The target is 7,8-dihydroneopterin aldolase from Aquirufa.

Target sequence: MANYQVSIDDIRIFAFHGLYPEERILGNWYTLDVVVESETQPAFSDDIANTIDYSQIYAICKQLMAEPVDLLETVAEAIAQKIKSELTEEVAVLVQISKENPPMGVSAGRSTVVYRLD

Starting nanobody, numbered sequentially along the chain: EVKLVESGGGLVQPGGSLRLSCAASGGTGPIIDTGWYRQTPGKQRDLVADIVIGDYLVYGDSVKGRFTISRDNTKNTVYLQMNSLKPEDTAVYYCAREEDLGDNLFGPTTLYWGQGTQVTVSS

This is the structural model for those sequences.
Amino acid sequence: MANYQVSIDDIRIFAFHGLYPEERILGNWYTLDVVVESETQPAFSDDIANTIDYSQIYAICKQLMAEPVDLLETVAEAIAQKIKSELTEEVAVLVQISKENPPMGVSAGRSTVVYRLD
Amino acid sequence: EVKLVESGGGLVQPGGSLRLSCAASGGTGPIIDTGWYRQTPGKQRDLVADIVIGDYLVYGDSVKGRFTISRDNTKNTVYLQMNSLKPEDTAVYYCAREEDLGDNLFGPTTLYWGQGTQVTVSS
């Protein structure tokens, strides 16, 4: 049985999340990846009404990332829930959020949260 | 290269209104979003309002119902109408524009900033 995934990758948003005052003041770049997965294929045609509106997903991410939270898990869950509530199909939603250059002497990489809502 | 020029800032009394303009020139990529951020000294740069590709509008919670973002595509200009201004709205307002480098809505982008315009609401 085939599953269909539609993803929007490498969404970069500057935001002010975090527990520490420095994070809330200085901000960080975040990279978001959003995956929407359907276990049943909708009737695909060359009809935009049957596809996921990528601009809507980006706008949801921008809106929710604009309000600072302490933990990325909080905003990742909020984004996934908002996306699922706005889609008419029954879908699973995965949201990955990575913080670039975390402040507390972490590795050269990123800290990453992945949230999946089935 | 995109150049963004903000105008319309100034001094205004509480309850007053201002209209900011952001005129853009240059740029050849698809526009992902254009909008406004604000910053006070020692604090984060907050999203104020944004027009996202597909004509979705995004507002920060503290300005909903008071501020309105709009654009004039013939002038390549984005406006911020600010009504019912409060002392807490005092900040430098920056226009920002994100363009897609990869010829689609995803992948690498570039974020351009204007030099900012001061808005002061006297208390």

Every structure and binding effect described here is computed rather than measured.

## Round 1: Thr110Glu

Thr110, in the binder's CDR3, makes no lasting contact with the target. Glutamate here is predicted to be neutral. The variant cannot be placed reliably, but a position outside the interface plausibly has little to lose. The starting nanobody remains the parent, the design each new variant must beat.

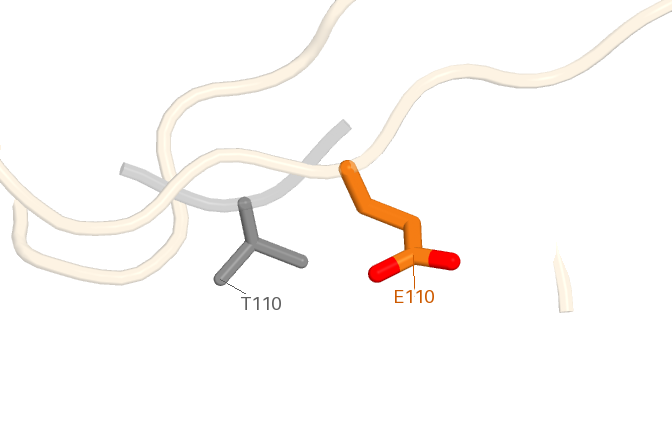
Thr110Glu, with the old side chain gray and the new one orange; target residues, blue in other close-ups, are too distant to appear. Here and below, any dashes link polar atoms that lie close in one sampled model; the description keeps to bonds found in a majority of the models.

## Round 2: Asp33Ile

In CDR1, Asp33 hydrogen-bonds to the target's Tyr58 and forms a salt bridge with its Lys62. Isoleucine is predicted to impair binding and is dropped. No dependable pose emerges, but a hydrocarbon side chain can make neither polar interaction, which probably contributes.

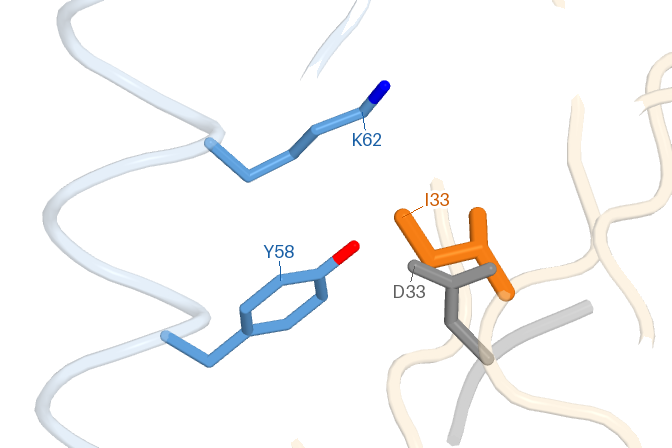
Asp33Ile beside target Tyr58 and Lys62.

## Round 3: Val52Thr

Val52 of CDR2 rests against Tyr58 and Ala59 on a target helix. Threonine is predicted to be beneficial, and this variant becomes the parent.

Thr52 touches target Tyr58 and Lys62, while binder Asp50 loses its salt bridge to that lysine and binder Glu98 its hydrogen bond to that tyrosine. A valine-like shape with more polarity may suit these neighbors, though the contacts alone do not explain the gain.

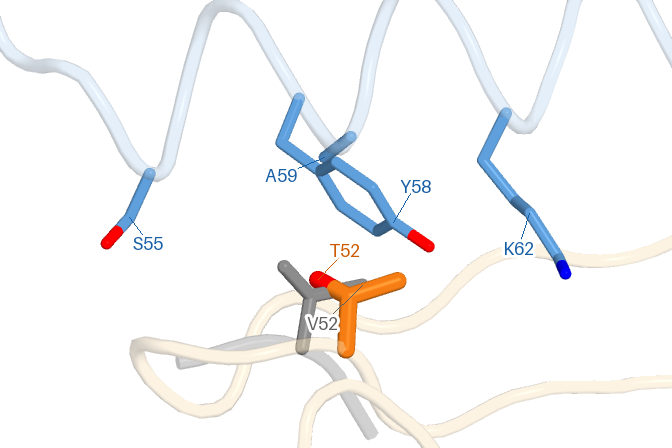
Val52Thr among target Ser55, Tyr58, Ala59 and Lys62.

## Round 4: Glu98Arg + Leu111Tyr

Both CDR3 residues lie against target Trp29, and Leu111 also meets target Phe14. Together the substitutions are predicted to be deleterious, so the parent stays. The resulting pose is uncertain. Added bulk, or a positive charge near target Arg12 and Lys62, could be responsible, but the two changes cannot be separated.

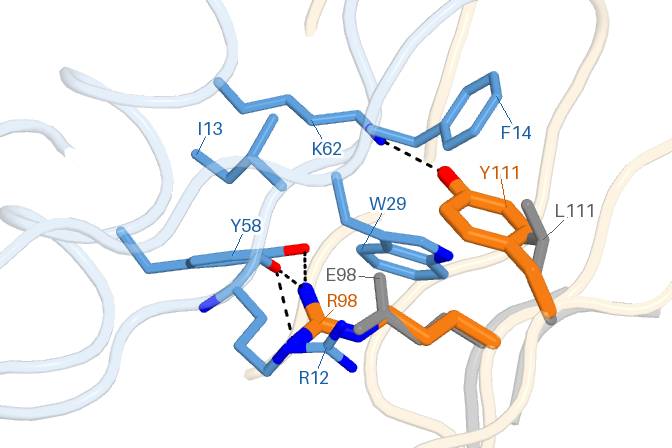
Glu98Arg + Leu111Tyr near target Arg12, Phe14, Trp29 and Lys62.

## Round 5: Asp33Ile

In the Thr52 parent, Asp33 still bonds to target Tyr58 and Lys62. This time isoleucine is predicted to be tolerated, though it is not adopted.

The nanobody shifts: Ile33 meets target Ala59, while binder Thr52 and the Gly54 backbone hydrogen-bond to target Ser55. Framework residues Gln44 and Arg45 let go of target Arg24, Pro68 and Phe16. The new bonds may compensate for the losses.

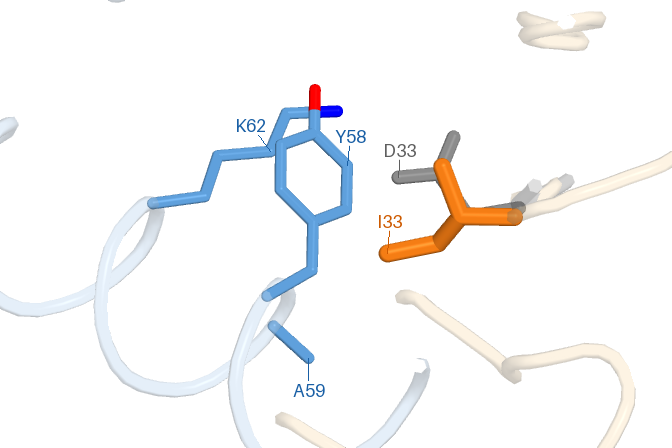
Asp33Ile near target Tyr58, Ala59 and Lys62, with the old binder laid onto the new pose.

## Round 6: Thr52Trp

The parent's Thr52 sits against target Tyr58 and Lys62. Tryptophan is predicted to diminish binding sharply, and threonine stays. There is no reliable model of the new contacts, but a spot that accommodates valine and threonine is probably too tight for an indole ring.

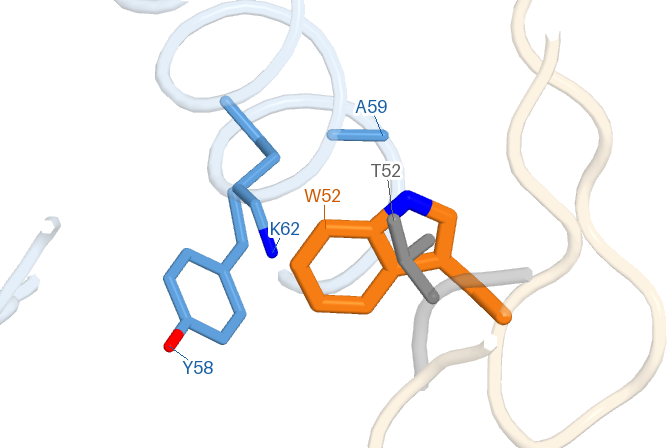
Thr52Trp beside target Tyr58, Ala59 and Lys62.

## Round 7: Thr109Met

Thr109 in CDR3 only grazes target Arg12 and Trp29. The substitution is predicted to be neutral and is not kept. Methionine finds no stable partner, which may explain the indifference. Nearby, binder Glu98 trades target Trp29 for a hydrogen bond to Tyr58, and binder Thr52 loses touch with target Lys62.

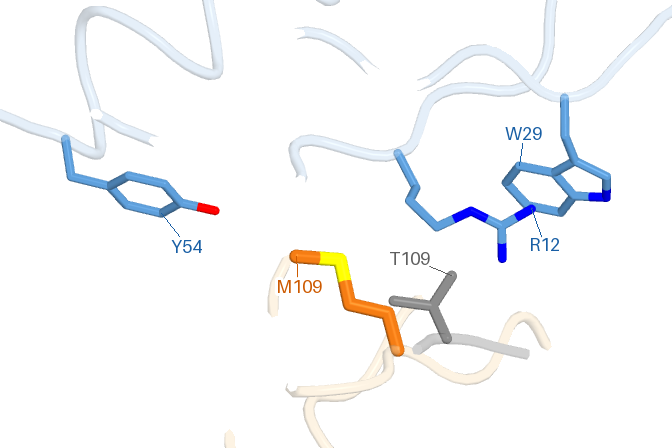
Thr109Met near target Arg12, Trp29 and Tyr54.

## Round 8: Gly54Gln + Phe106Met

Gly54 in CDR2 brushes target Ser55, while Phe106 in CDR3 nestles against target Ile8, Ile11 and Tyr58. The pair is predicted to be highly damaging and is discarded. No convincing pose results. Losing glycine's backbone freedom, phenylalanine's broad aromatic face, or both could account for this.

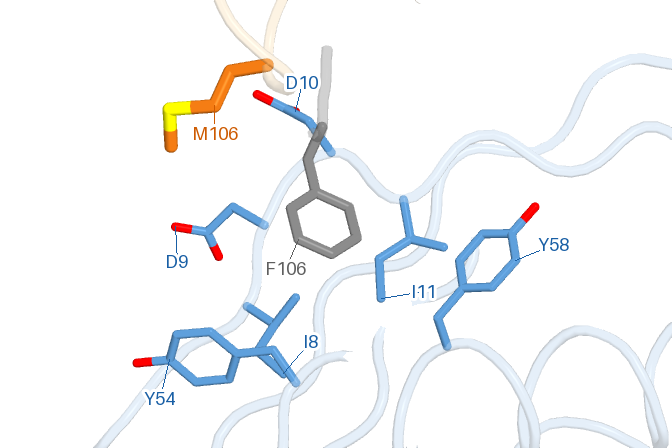
Phe106Met near target Ile8, Ile11, Tyr54 and Tyr58, with the variant laid onto the parent's pose.

## Round 9: Val58Gln

The binder's Val58, in CDR2, leans on Ala59 and Gln63 of the target helix. Glutamine is predicted to impair binding severely, leaving the parent unchanged. Its placement is unresolved, but a flexible polar amide may be a poor replacement for compact nonpolar packing.

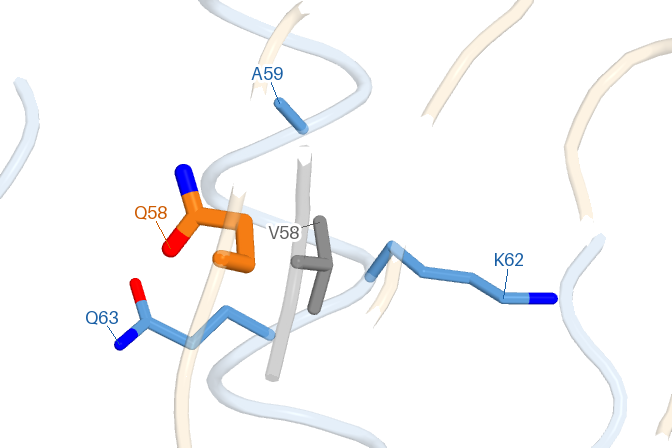
Val58Gln beside target Ala59, Lys62 and Gln63.

## Round 10: Val58Ile

The same valine, touching target Ala59 and Gln63, now becomes isoleucine. This is predicted to boost binding, and the variant takes over as parent.

Ile58 lies against target Lys62 and Gln63, although the backbone hydrogen bond between binder Tyr59 and that glutamine disappears. The extra carbon probably extends the packing while preserving valine's branched, nonpolar character.

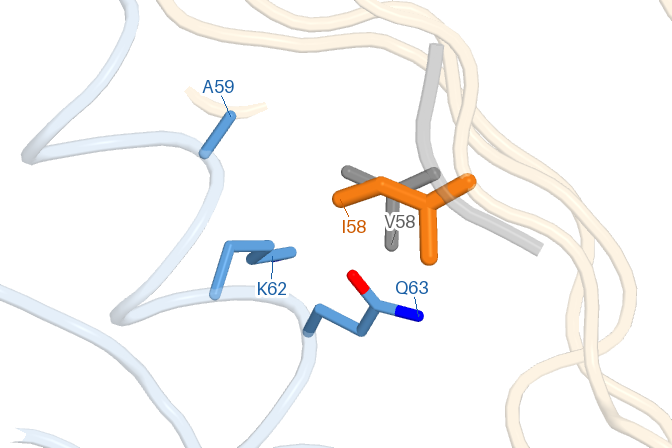
Val58Ile beside target Ala59, Lys62 and Gln63.

## Round 11: Tyr56Glu + Ile58Leu

Tyr56 in CDR2 hydrogen-bonds to target Asp53 and covers Ser55, Gln56 and Ala59. Binder Ile58 meets target Lys62 and Gln63. Changing both is predicted to diminish binding, so neither change is retained.

Glu56 touches only target Ala59. Leu58 keeps isoleucine's partners and adds that alanine, and the binder's Tyr59 backbone bond returns. Replacing an aromatic ring with a negative charge near target Asp53 looks the likelier cost, though it is not tested alone.

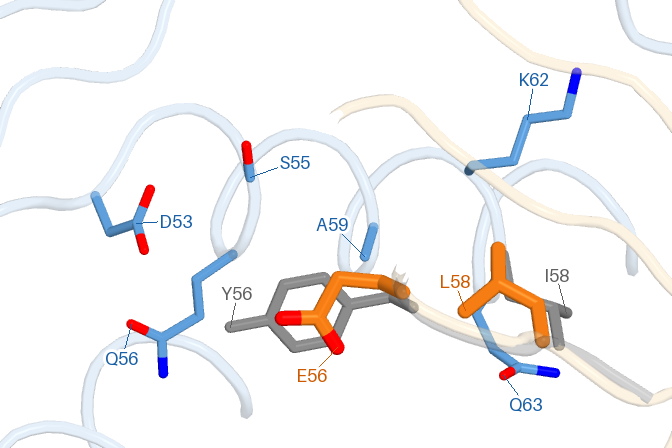
Tyr56Glu + Ile58Leu along target Asp53, Ser55, Gln56, Ala59, Lys62 and Gln63.

## Round 12: Thr52Val + Glu98Asp

In this parent, Thr52 contacts target Tyr58, while Glu98 hydrogen-bonds to that tyrosine and rests on target Trp29. The combination is predicted to be deleterious and is set aside.

Val52 touches target Tyr58 and Ala59, but the shorter Asp98 scarcely reaches target Arg12 and Tyr58. Binder Asp50 regains its salt bridge, while binder Tyr37 and Thr109 lose hydrogen bonds to target Lys62 and Arg12, respectively. Reversing round 3 plausibly contributes to the decline.

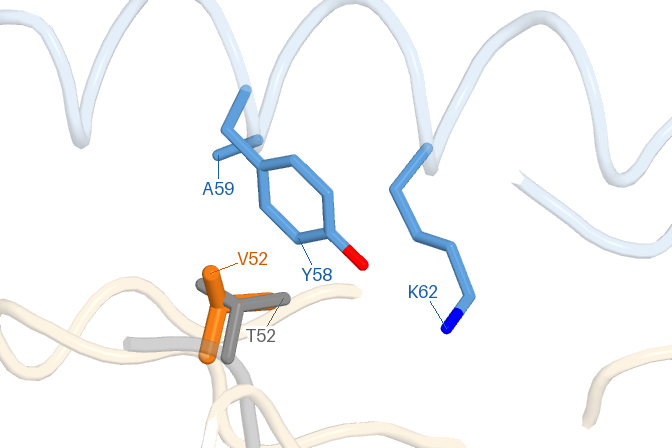
Thr52Val beside target Tyr58, Ala59 and Lys62.

## Round 13: Glu98Thr + Thr110Glu

Within CDR3, Glu98 engages target Trp29 and Tyr58, whereas Thr110 has no consistent partner. Swapping the two is predicted to be advantageous, giving a new parent.

Thr98 only skims target Lys62, and Glu110 target Trp29, so direct contacts do not explain the gain. Thr110Glu alone is predicted to be neutral in round 1, but that is a different parent, and the credit here belongs to the pair.

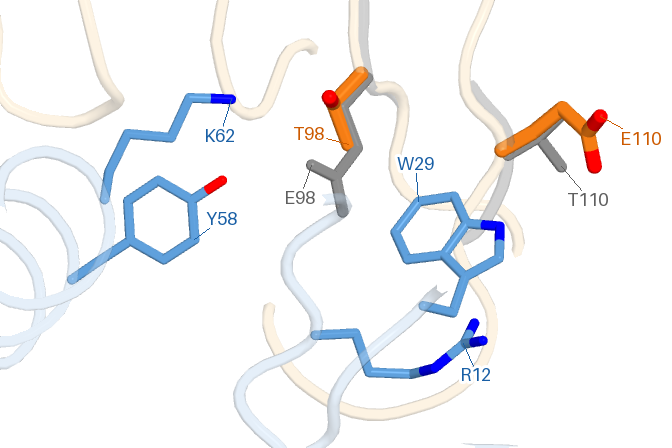
Glu98Thr + Thr110Glu near target Arg12, Trp29, Tyr58 and Lys62.

## Round 14: Gly54Val

Gly54 of CDR2 makes only glancing contact with target Ser55. Valine is predicted to be very damaging, so glycine stays. Val54 still just brushes the serine, while binder Ile53 loses contact with it and binder Tyr37 loses its hydrogen bond to target Lys62. The loop may need a backbone shape that glycine adopts easily and valine resists.

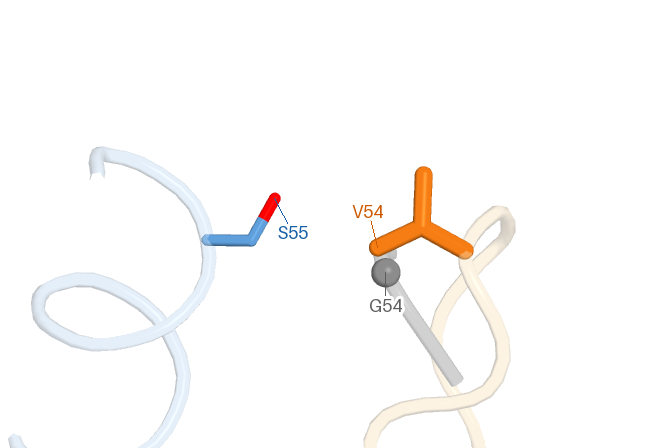
Gly54Val beside target Ser55.

## Round 15: Asp33Ile

Binder Asp33 now both presses against and hydrogen-bonds to target Tyr58, and retains its salt bridge to Lys62. On this parent, isoleucine is predicted to impair binding greatly and is rejected. No trustworthy pose is found. The polar interactions are probably missed, and the compensating shift of round 5 may no longer be available.

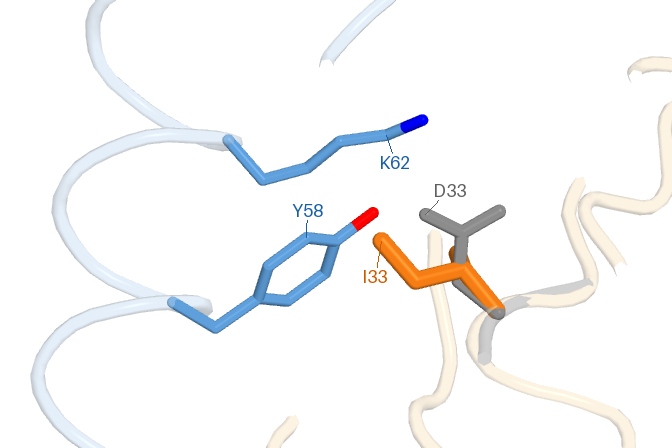
Asp33Ile near target Tyr58 and Lys62, with the variant laid onto the parent's pose.

## What the target wants

The best design is the round 13 variant, carrying Val52Thr + Val58Ile + Glu98Thr + Thr110Glu. It is predicted to improve binding greatly over the start, with moderate confidence in its modelled interface.

Final sequence: EVKLVESGGGLVQPGGSLRLSCAASGGTGPIIDTGWYRQTPGKQRDLVADITIGDYLIYGDSVKGRFTISRDNTKNTVYLQMNSLKPEDTAVYYCARTEDLGDNLFGPTELYWGQGTQVTVSS

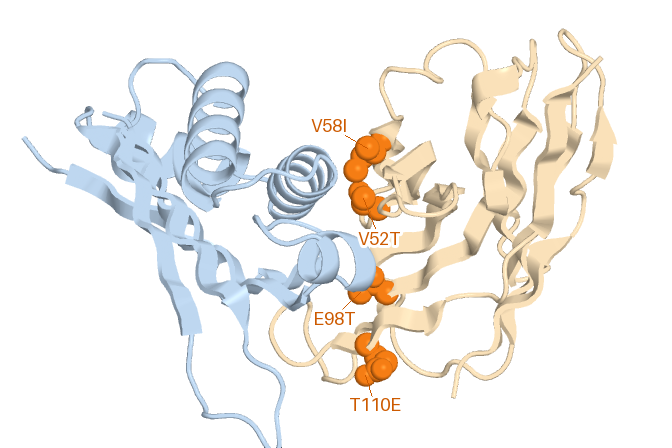
The final complex, with the target pale blue, the binder pale orange and side chains that differ from the start as orange spheres.

The predictions favor a close fit to the target helix bearing Ser55, Tyr58, Ala59, Lys62 and Gln63. On the binder, that means aspartate at 33 to engage the tyrosine and lysine, a small polar threonine at 52, and a branched hydrophobic isoleucine at 58. Glycine is preferred at 54, and probably tyrosine at 56.

Beyond the helix, binder Phe106 covers target Ile8 and Asp9, and binder Leu111 covers target Phe14 and Trp29. Both hydrophobic residues look worth keeping, though each is changed only alongside another substitution. Binder Thr98 and Glu110 are favored as a pair. The framework contributes too, with Tyr37 bonding to target Lys62 and Arg45 and Trp113 lying against target Phe16, but those positions are untested.

The predictions argue against great bulk at binder position 52, a polar amide at 58 and valine at 54. They also warn against a hydrophobic replacement for Asp33, which is tolerated in one parent but damaging in the others.